User: The target is the cell division protein FtsK/SpoIIIE from Actinomycetota, possibly just one domain of it, and the binder is a nanobody.

Target: MSLLEFWPDYGPGPLLTEDGKPADLQSLGLSGELVEELECWNGQYAEEKIPVDGNGDSAWLGEGRSLLLRTRDALACDVEVVVTEPWWGEDPT

Starting nanobody: QVQLQESGGGLVQPGGSLRLSCAASGSPIELYVMGWYRQPPGKQREWVATITRRGLTTYADSVKGRFAISRDNAKNTVYLQMNDLKPEDTAVYYCNANRLYKDSWGQGTQVTVSS

In silico complex, binder last:
């Protein structure tokens, strides 16, 4: 029913609404610990972390893949997290 | 919702070049994976090129090295530079914008490569 995008970037994240705005992580039923981990991890984002023009940061990318799975597991069944980039461990939509 | 309008098509001789433009309105293209597709006469629409939101480009094998996709988010426009054109490139070219599970399509622009 509800769609969110897994999109780390500068500013609040890493979950965006369909309109490209940061989702309110507190309103999603996630534990405070998971919200903090998501925000801390997203806060480490820099352009070189993503493998567009280089290899990216494999440790940071791996951490992101783990957080994606943990977040999906914690979300209500009517909330779907969509991946739009090829480096998150699954085919992007 | 985003609306797309292609332009820049026309008649060109083999070996020539064209630059297609796709002007977007109603939504910023920075939210979208952008792409070009083409439909040759009597054939199904086929994928040509894609550019992701972060700028990663991919191409169909038939156009690699000859075509270049680019985006200018400030102008809300996507381009397809087509070089070394061949008769096989003759098709209607369509711009595509993809956001999550939703696709938007332009109306298409005709490219004809002929002597």
């Amino acid at each position: 029913m509800s769609l969110l995008e897994f999109w780390p970037d500068y500013g609040p994240g890493p979950l965006l609404t369909e309109d490209g705005k940061p989702a309110d992580l507190q309103s999603l039923g996630l534990s405070g610990e998971l919200v903090e981990e998501l925000e801390c991890w997203n806060g480490q984002y820099a352009e070189e972390k993503i493998p567009v023009d280089g290899n990216g940061d494999s440790a940071w990318l791996g951490e992101g893949r783990s957080l994606l799975l943990r977040t999906r597991d914690a979300l209500a069944c009517d909330v779907e997290v969509v991946v739009t980039e090829p480096w998150w461990g699954e085919d992007p939509t | 919702q985003v609306q797309l309008q292609e332009s820049g098509g026309g008649l060109v001789q083999p070996g020539g070049s064209l630059r297609l433009s796709c002007a977007a309105s109603g939504s910023p293209i920075e939210l979208y994976v952008m792409g070009w597709y083409r439909q040759p006469p009597g054939k199904q629409r086929e994928w040509v090129a894609t550019i992701t939101r972060r700028g990663l480009t991919t191409y169909a094998d038939s156009v690699k090295g000859r075509f270049a996709i680019s985006r200018d988010n400030a102008k809300n426009t996507v381009y397809l530079q087509m070089n070394d054109l061949k008769p096989e490139d003759t098709a209607v070219y369509y711009c595509n914008a993809n956001r999550l599970y939703k696709d938007s399509w332009g109306q298409g622009t005709q490219v004809t490569v002929s002597s």

How does this design sit?

Advisor: Every structure here is computed, and each verdict on binding comes from assessing a modelled interface, not from measurement. Numbering runs sequentially along each chain, without an antibody scheme.

The nanobody meets an acidic surface with two loops. In CDR2, Arg53 forms a salt bridge with target Glu5 and lies against Trp7. Arg54 nestles among the target's Trp7, Tyr45, Ile50 and Glu85, pairing with Glu85 and hydrogen bonding to Tyr45 and the Pro8 backbone. Leu56 rests on target Pro86.

In CDR3, Arg99 pairs with target Glu5 and bonds to the backbone of Thr17 and Glu18. Leu100 covers the target's Leu3, Glu5, Glu18 and Val82. Tyr101 lies across target Leu3, Glu80, Val82 and Thr93, hydrogen bonding to Glu80, while Lys102 pairs with target Glu18.

User: What does R99Y + L100Q do?

Advisor: It is predicted to diminish binding sharply, and no reliable pose emerges. Tyrosine cannot reproduce Arg99's salt bridge to target Glu5, and glutamine puts a polar amide where Leu100 met target Leu3 and Val82. Either could be responsible. The start remains the working design.

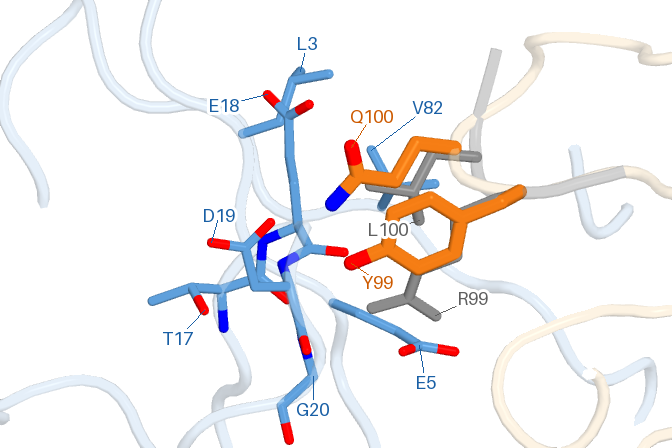
R99Y + L100Q laid onto the earlier pose, with old side chains gray, new ones orange and target residues, including Leu3, Glu5, Glu18 and Val82, blue. Only one of the repeated predictions is pictured each time, with dashes for its possible hydrogen bonds; some don't hold up in repeat predictions, and the text doesn't count them.

User: How about L56R + N98K?

Advisor: Predicted affinity is far lower, with no dependable placement of the nanobody. Leu56 offered a nonpolar surface to target Pro86, while CDR3's Asn98 only grazed target Thr93. Both swaps add positive charge, so simply opposing the target's overall charge seems insufficient.

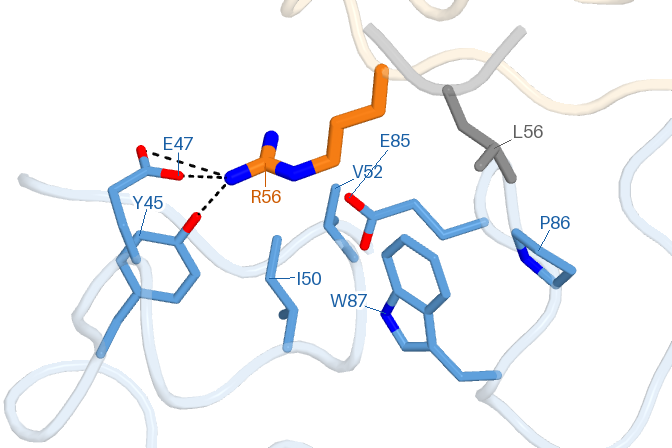
L56R with target Ile50, Val52, Glu85, Pro86 and Trp87.

User: And L100I alone?

Advisor: This swap is predicted to boost binding, and it enters the working design. Ile100 keeps the hydrophobic contacts with target Leu3 and Val82 but leaves Glu5 and Glu18. Nearby, the nanobody's Tyr101 stops packing against target Glu80, and Lys102 loses its salt bridge. Isoleucine branches closer to the backbone and may fit this setting better, though the contacts alone do not explain the gain.

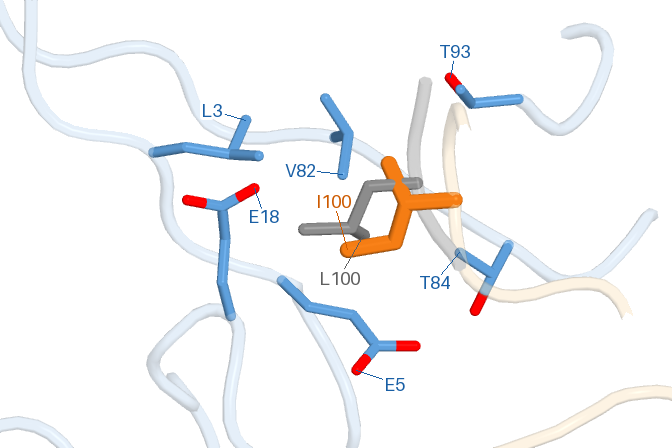
L100I with target Leu3, Glu5, Glu18 and Val82.

User: What happens with R53L + Y101L?

Advisor: Predicted affinity falls steeply, leaving no trustworthy pose. Leucine can make neither Arg53's salt bridge to target Glu5 nor Tyr101's hydrogen bond to target Glu80. Losing a polar link in both loops may be too much, but their shares cannot be separated.

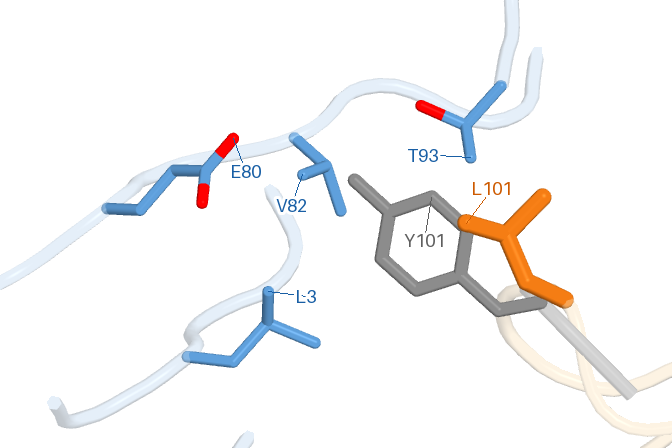
Y101L with target Leu3, Glu80, Val82 and Thr93.

User: What about L56Y + Y101T?

Advisor: The pair is predicted to diminish binding. In the working design Leu56 lies against target Val52, which the bulkier tyrosine only brushes. Thr101 just skims target Leu3, giving up tyrosine's contacts with Glu80 and Thr93, probably because it is too short. The nanobody's Ile100 also slips off target Val82.

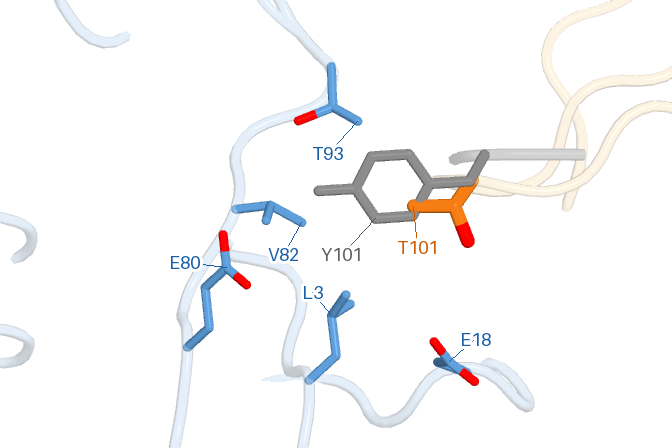
Y101T with target Leu3, Glu80, Val82 and Thr93.

User: How does V33N + Y101R fare?

Advisor: Predicted affinity is higher, so both swaps join the working design. Arg101 replaces tyrosine's hydrogen bond to target Glu80 with a salt bridge and still lies against Thr93, although it and Ile100 both lose touch with target Leu3. Position 33, in CDR1, has no consistent contact before or after. The new charge pair is a plausible cause, but asparagine could contribute indirectly.

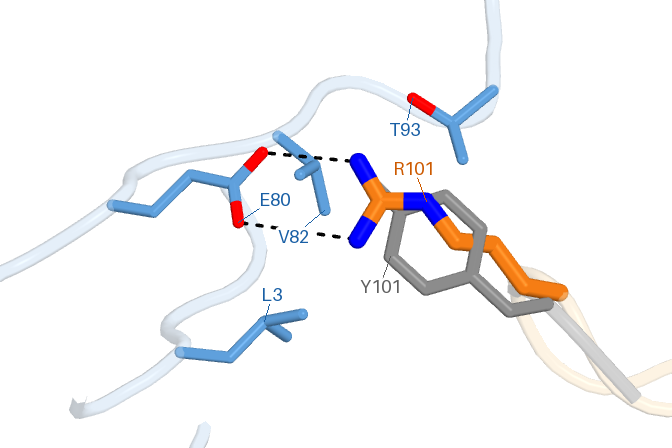
Y101R with target Leu3, Glu80, Val82 and Thr93.

User: And I29F + R53G?

Advisor: Together they are predicted to boost binding, and both carry forward. Gly53 gives up the salt bridge to target Glu5 and hardly meets Trp7, while CDR1 position 29 makes no lasting contact as either residue. The nanobody's Leu31, however, now settles onto target Trp7, Leu16 and Gly20, and Arg54 loses some packing against target Val52 and Glu85. Removing the long arginine may make room for Leu31, though Phe29 could also reshape CDR1.

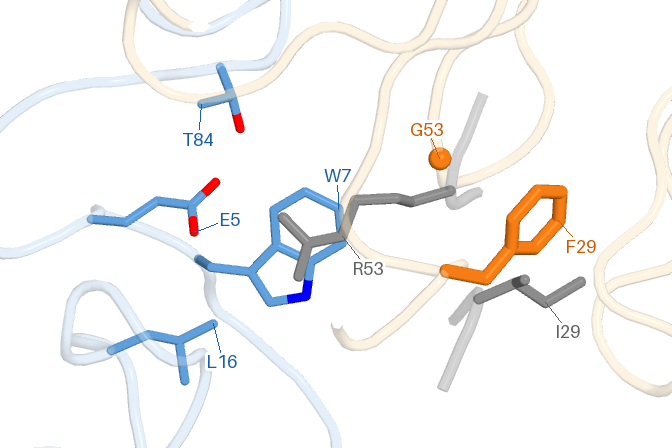
I29F + R53G with target Glu5, Trp7, Leu16 and Thr84.

User: What comes of T52I + R99F?

Advisor: A large drop in affinity is predicted, and the pose becomes uncertain. The nanobody's Thr52, in CDR2, sat against target Pro86, where isoleucine adds bulk and removes a hydroxyl. Phenylalanine can supply neither Arg99's charge for target Glu5 nor its hydrogen bonds to the Thr17 and Glu18 backbone. That looks the greater loss, but it is not isolated.

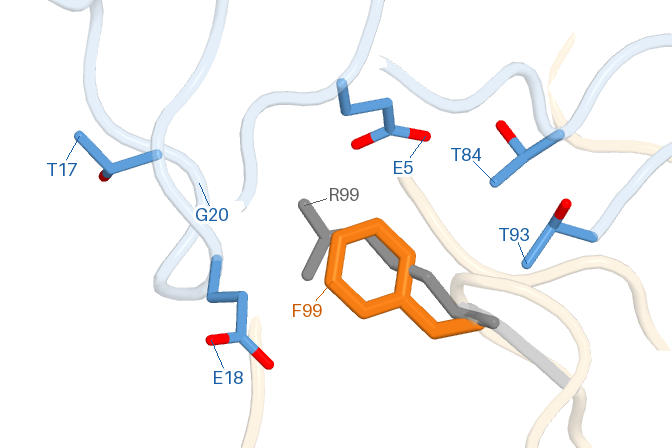
R99F laid onto the earlier pose, with target Glu5, Thr17 and Glu18.

User: What does G53R + L56I give?

Advisor: Lower predicted affinity than the working design. Arg53 regains target Glu5 and Trp7, and Ile56 touches target Val52 and Trp87 just as Leu56 now does. But the nanobody's Leu31 leaves target Trp7 and Leu16 and picks up Asp19, while Asn33 loses a hydrogen bond it has by now formed to the target's Thr84 backbone. Arg54's renewed packing on target Glu85 does not compensate. This suggests that Arg53 and Leu31 compete for the tryptophan, although Ile56 may share the blame.

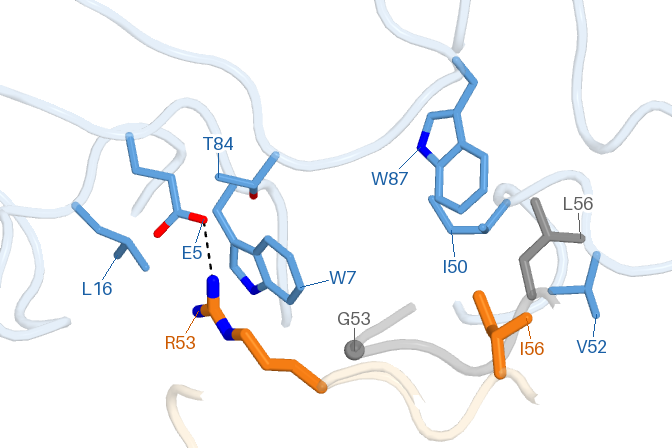
G53R + L56I with target Glu5, Trp7, Leu16, Val52 and Trp87.

User: How about L31I + N33Q?

Advisor: These CDR1 swaps are predicted to diminish binding. Ile31 keeps leucine's partners, target Trp7, Leu16 and Gly20, but Gln33 loses the bond to the target's Thr84 backbone. The nanobody's Ile100 also loses a backbone-to-backbone hydrogen bond with target Thr93, while Arg54 gains packing on target Glu85 and Trp87. Glutamine's extra carbon may misplace its amide, though isoleucine's shape could matter too.

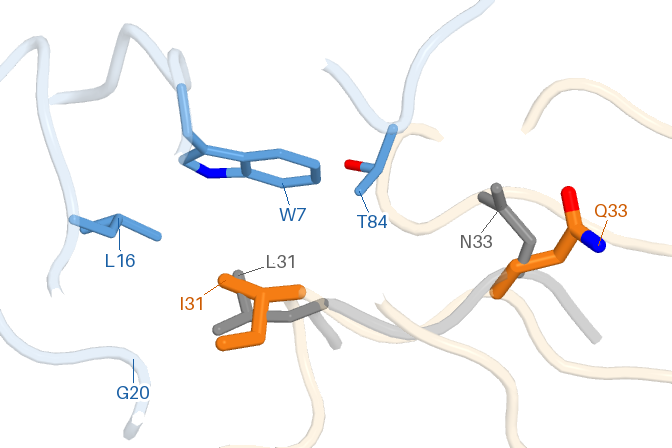
L31I + N33Q with target Trp7, Leu16, Gly20 and Thr84.

User: And R54K?

Advisor: Predicted affinity is essentially unchanged, so the working design keeps arginine. Lysine preserves the salt bridges to target Asp9 and Glu85, the hydrogen bonds to Tyr45 and the Pro8 backbone, and the packing on Trp7 and Ile50. It trades packing on Tyr45 for Trp87. A long nonpolar stem with a positive tip appears to be what suits this site.

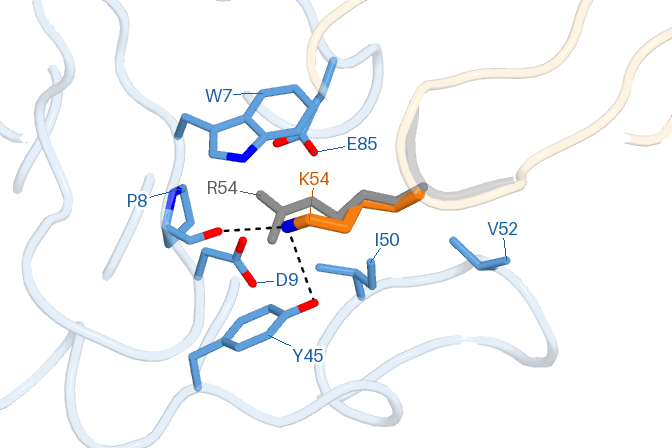
R54K with target Trp7, Pro8, Asp9, Tyr45, Ile50 and Glu85.

User: What about G53K + L56M?

Advisor: This variant is predicted to diminish binding greatly, and its pose is unreliable. Lysine puts a long chain where Gly53 left space beside target Trp7, and flexible methionine replaces Leu56 against target Val52 and Trp87. Crowding of the nanobody's Leu31 is conceivable, but there are no dependable contacts to confirm it.

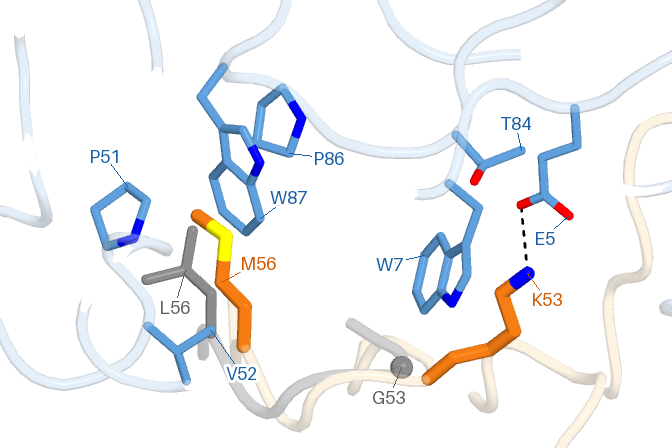
G53K + L56M with target Glu5, Trp7, Val52 and Trp87.

User: How does R54F + R101S do?

Advisor: Predicted affinity is much lower, with no convincing pose. Phenylalanine might suit the target's aromatic residues, but it cannot pair with Asp9 and Glu85 as Arg54 did. Serine lacks Arg101's reach and charge for target Glu80. Both loops lose salt bridges at once, so neither swap can be singled out.

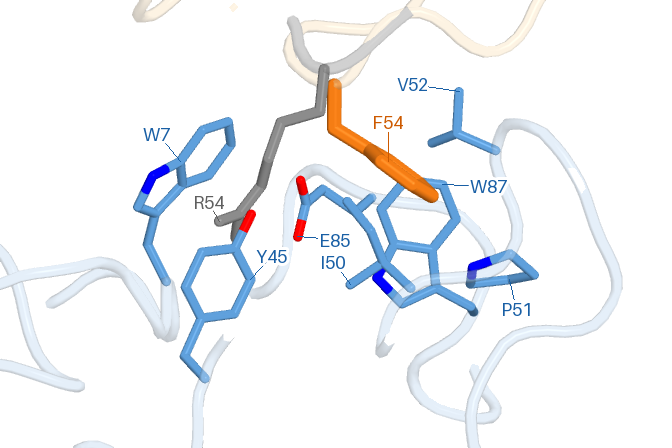
R54F laid onto the earlier pose, with target Trp7, Tyr45, Ile50 and Glu85.

User: What does T52D do alone?

Advisor: It is predicted to diminish binding severely, leaving no settled pose. The nanobody's Thr52 rested on target Pro86. Aspartate probably sets a negative charge against that nonpolar ring, on an already acidic target, where it would shed water with little in return.

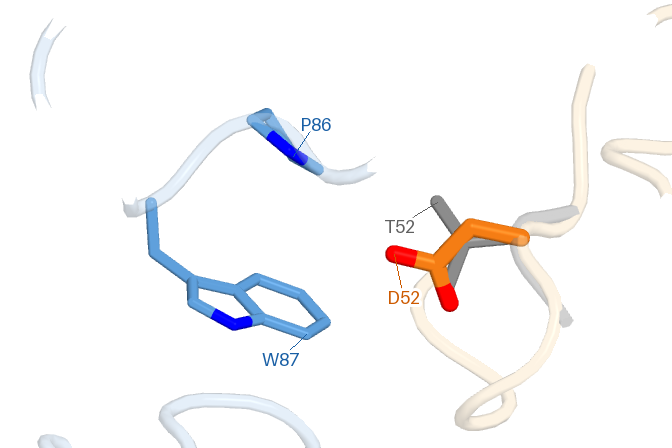
T52D laid onto the earlier pose, with target Pro86 and Trp87.

User: And I100R?

Advisor: Here predicted affinity is far lower, although a pose persists. Arg100 touches target Leu3 and Glu18 without forming a salt bridge, and it loses Val82 and the backbone bond to Thr93. The nanobody's Leu31 also leaves target Gly20. Despite the glutamates nearby, this spot seems to prefer a compact hydrophobic side chain.

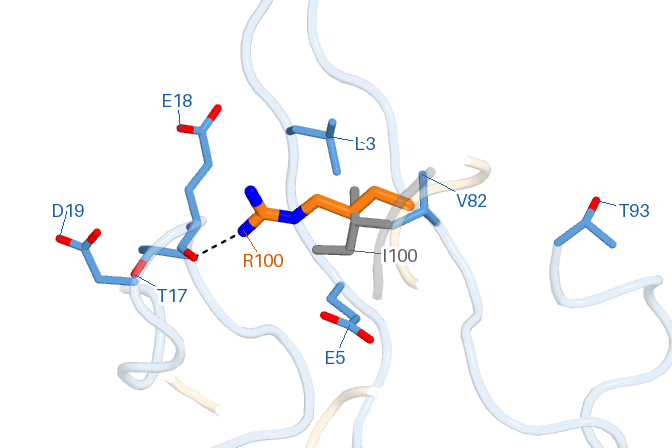
I100R with target Leu3, Glu18, Val82 and Thr93.

User: What happens with I100L?

Advisor: Predicted affinity stays about level, and isoleucine is retained. Leu100 keeps target Val82, exchanges Leu3 for Glu5 and Glu18, and its backbone hydrogen bonding shifts from Thr93 to Thr84. The nanobody's Leu31 loses target Gly20. Isoleucine's earlier advantage therefore seems to depend on the surrounding sequence.

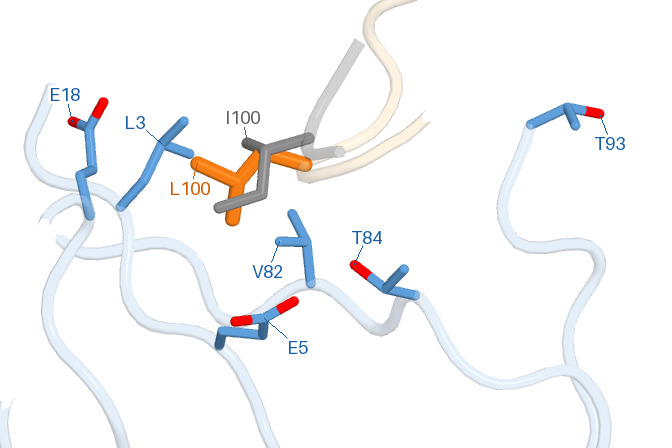
I100L with target Leu3, Glu5, Glu18, Val82, Thr84 and Thr93.

User: How about L56I + R99I?

Advisor: The combination is predicted to diminish binding heavily, and no credible pose remains. Ile56 kept its contacts with target Val52 and Trp87 in an earlier variant, so suspicion falls on Ile99, which cannot make arginine's links to target Glu5, Thr17 and Glu18. That remains an inference from paired swaps.

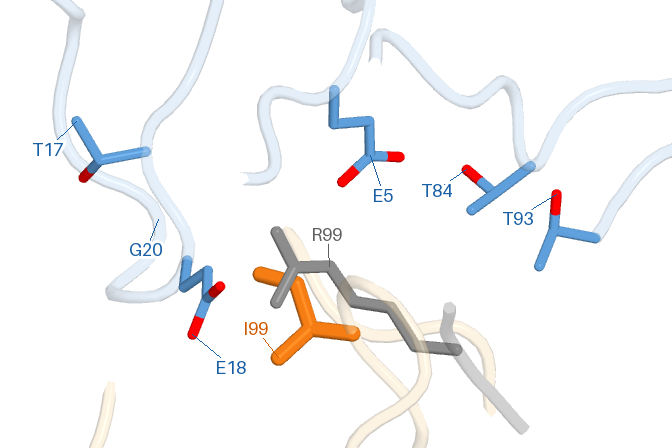
R99I laid onto the earlier pose, with target Glu5, Thr17 and Glu18.

User: Which design comes out best overall?

Advisor: The working design, carrying I29F + V33N + R53G + L100I + Y101R. Its predicted affinity is far higher than the start's, and its interface is modelled with confidence.

Final nanobody: QVQLQESGGGLVQPGGSLRLSCAASGSPFELYNMGWYRQPPGKQREWVATITGRGLTTYADSVKGRFAISRDNAKNTVYLQMNDLKPEDTAVYYCNANRIRKDSWGQGTQVTVSS

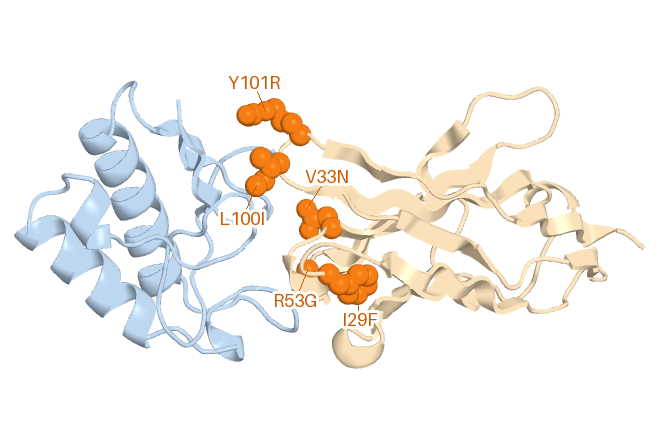
The whole final complex, with the target pale blue, the nanobody pale orange and side chains that differ from the start as orange spheres.

User: So what does this target want from a binder?

Advisor: The predictions favor long, positive side chains at particular sites: arginine or lysine at 54 for target Asp9 and Glu85, Arg99 for target Glu5 and the Thr17 and Glu18 backbone, and Arg101 for target Glu80. Lys102 adds a salt bridge to target Glu18 in the final model, though it is never varied.

Between these, they favor modestly sized, uncharged residues: isoleucine or leucine at 100 on target Val82, Leu56 on target Val52 and Trp87, and Thr52 on target Pro86. Gly53, alongside Phe29, appears to let Leu31 reach target Trp7 and Leu16, while Asn33 bonds to the target's Thr84 backbone.

The clearest things to avoid are aspartate at 52 and arginine at 100, each predicted to be very costly alone. Paired swaps also argue against removing the charge at 54 or 99, shortening 101, replacing Leu56, or refilling 53 with a long side chain. In these models, charge helps where it meets a specific partner and leaves the hydrophobic contacts intact.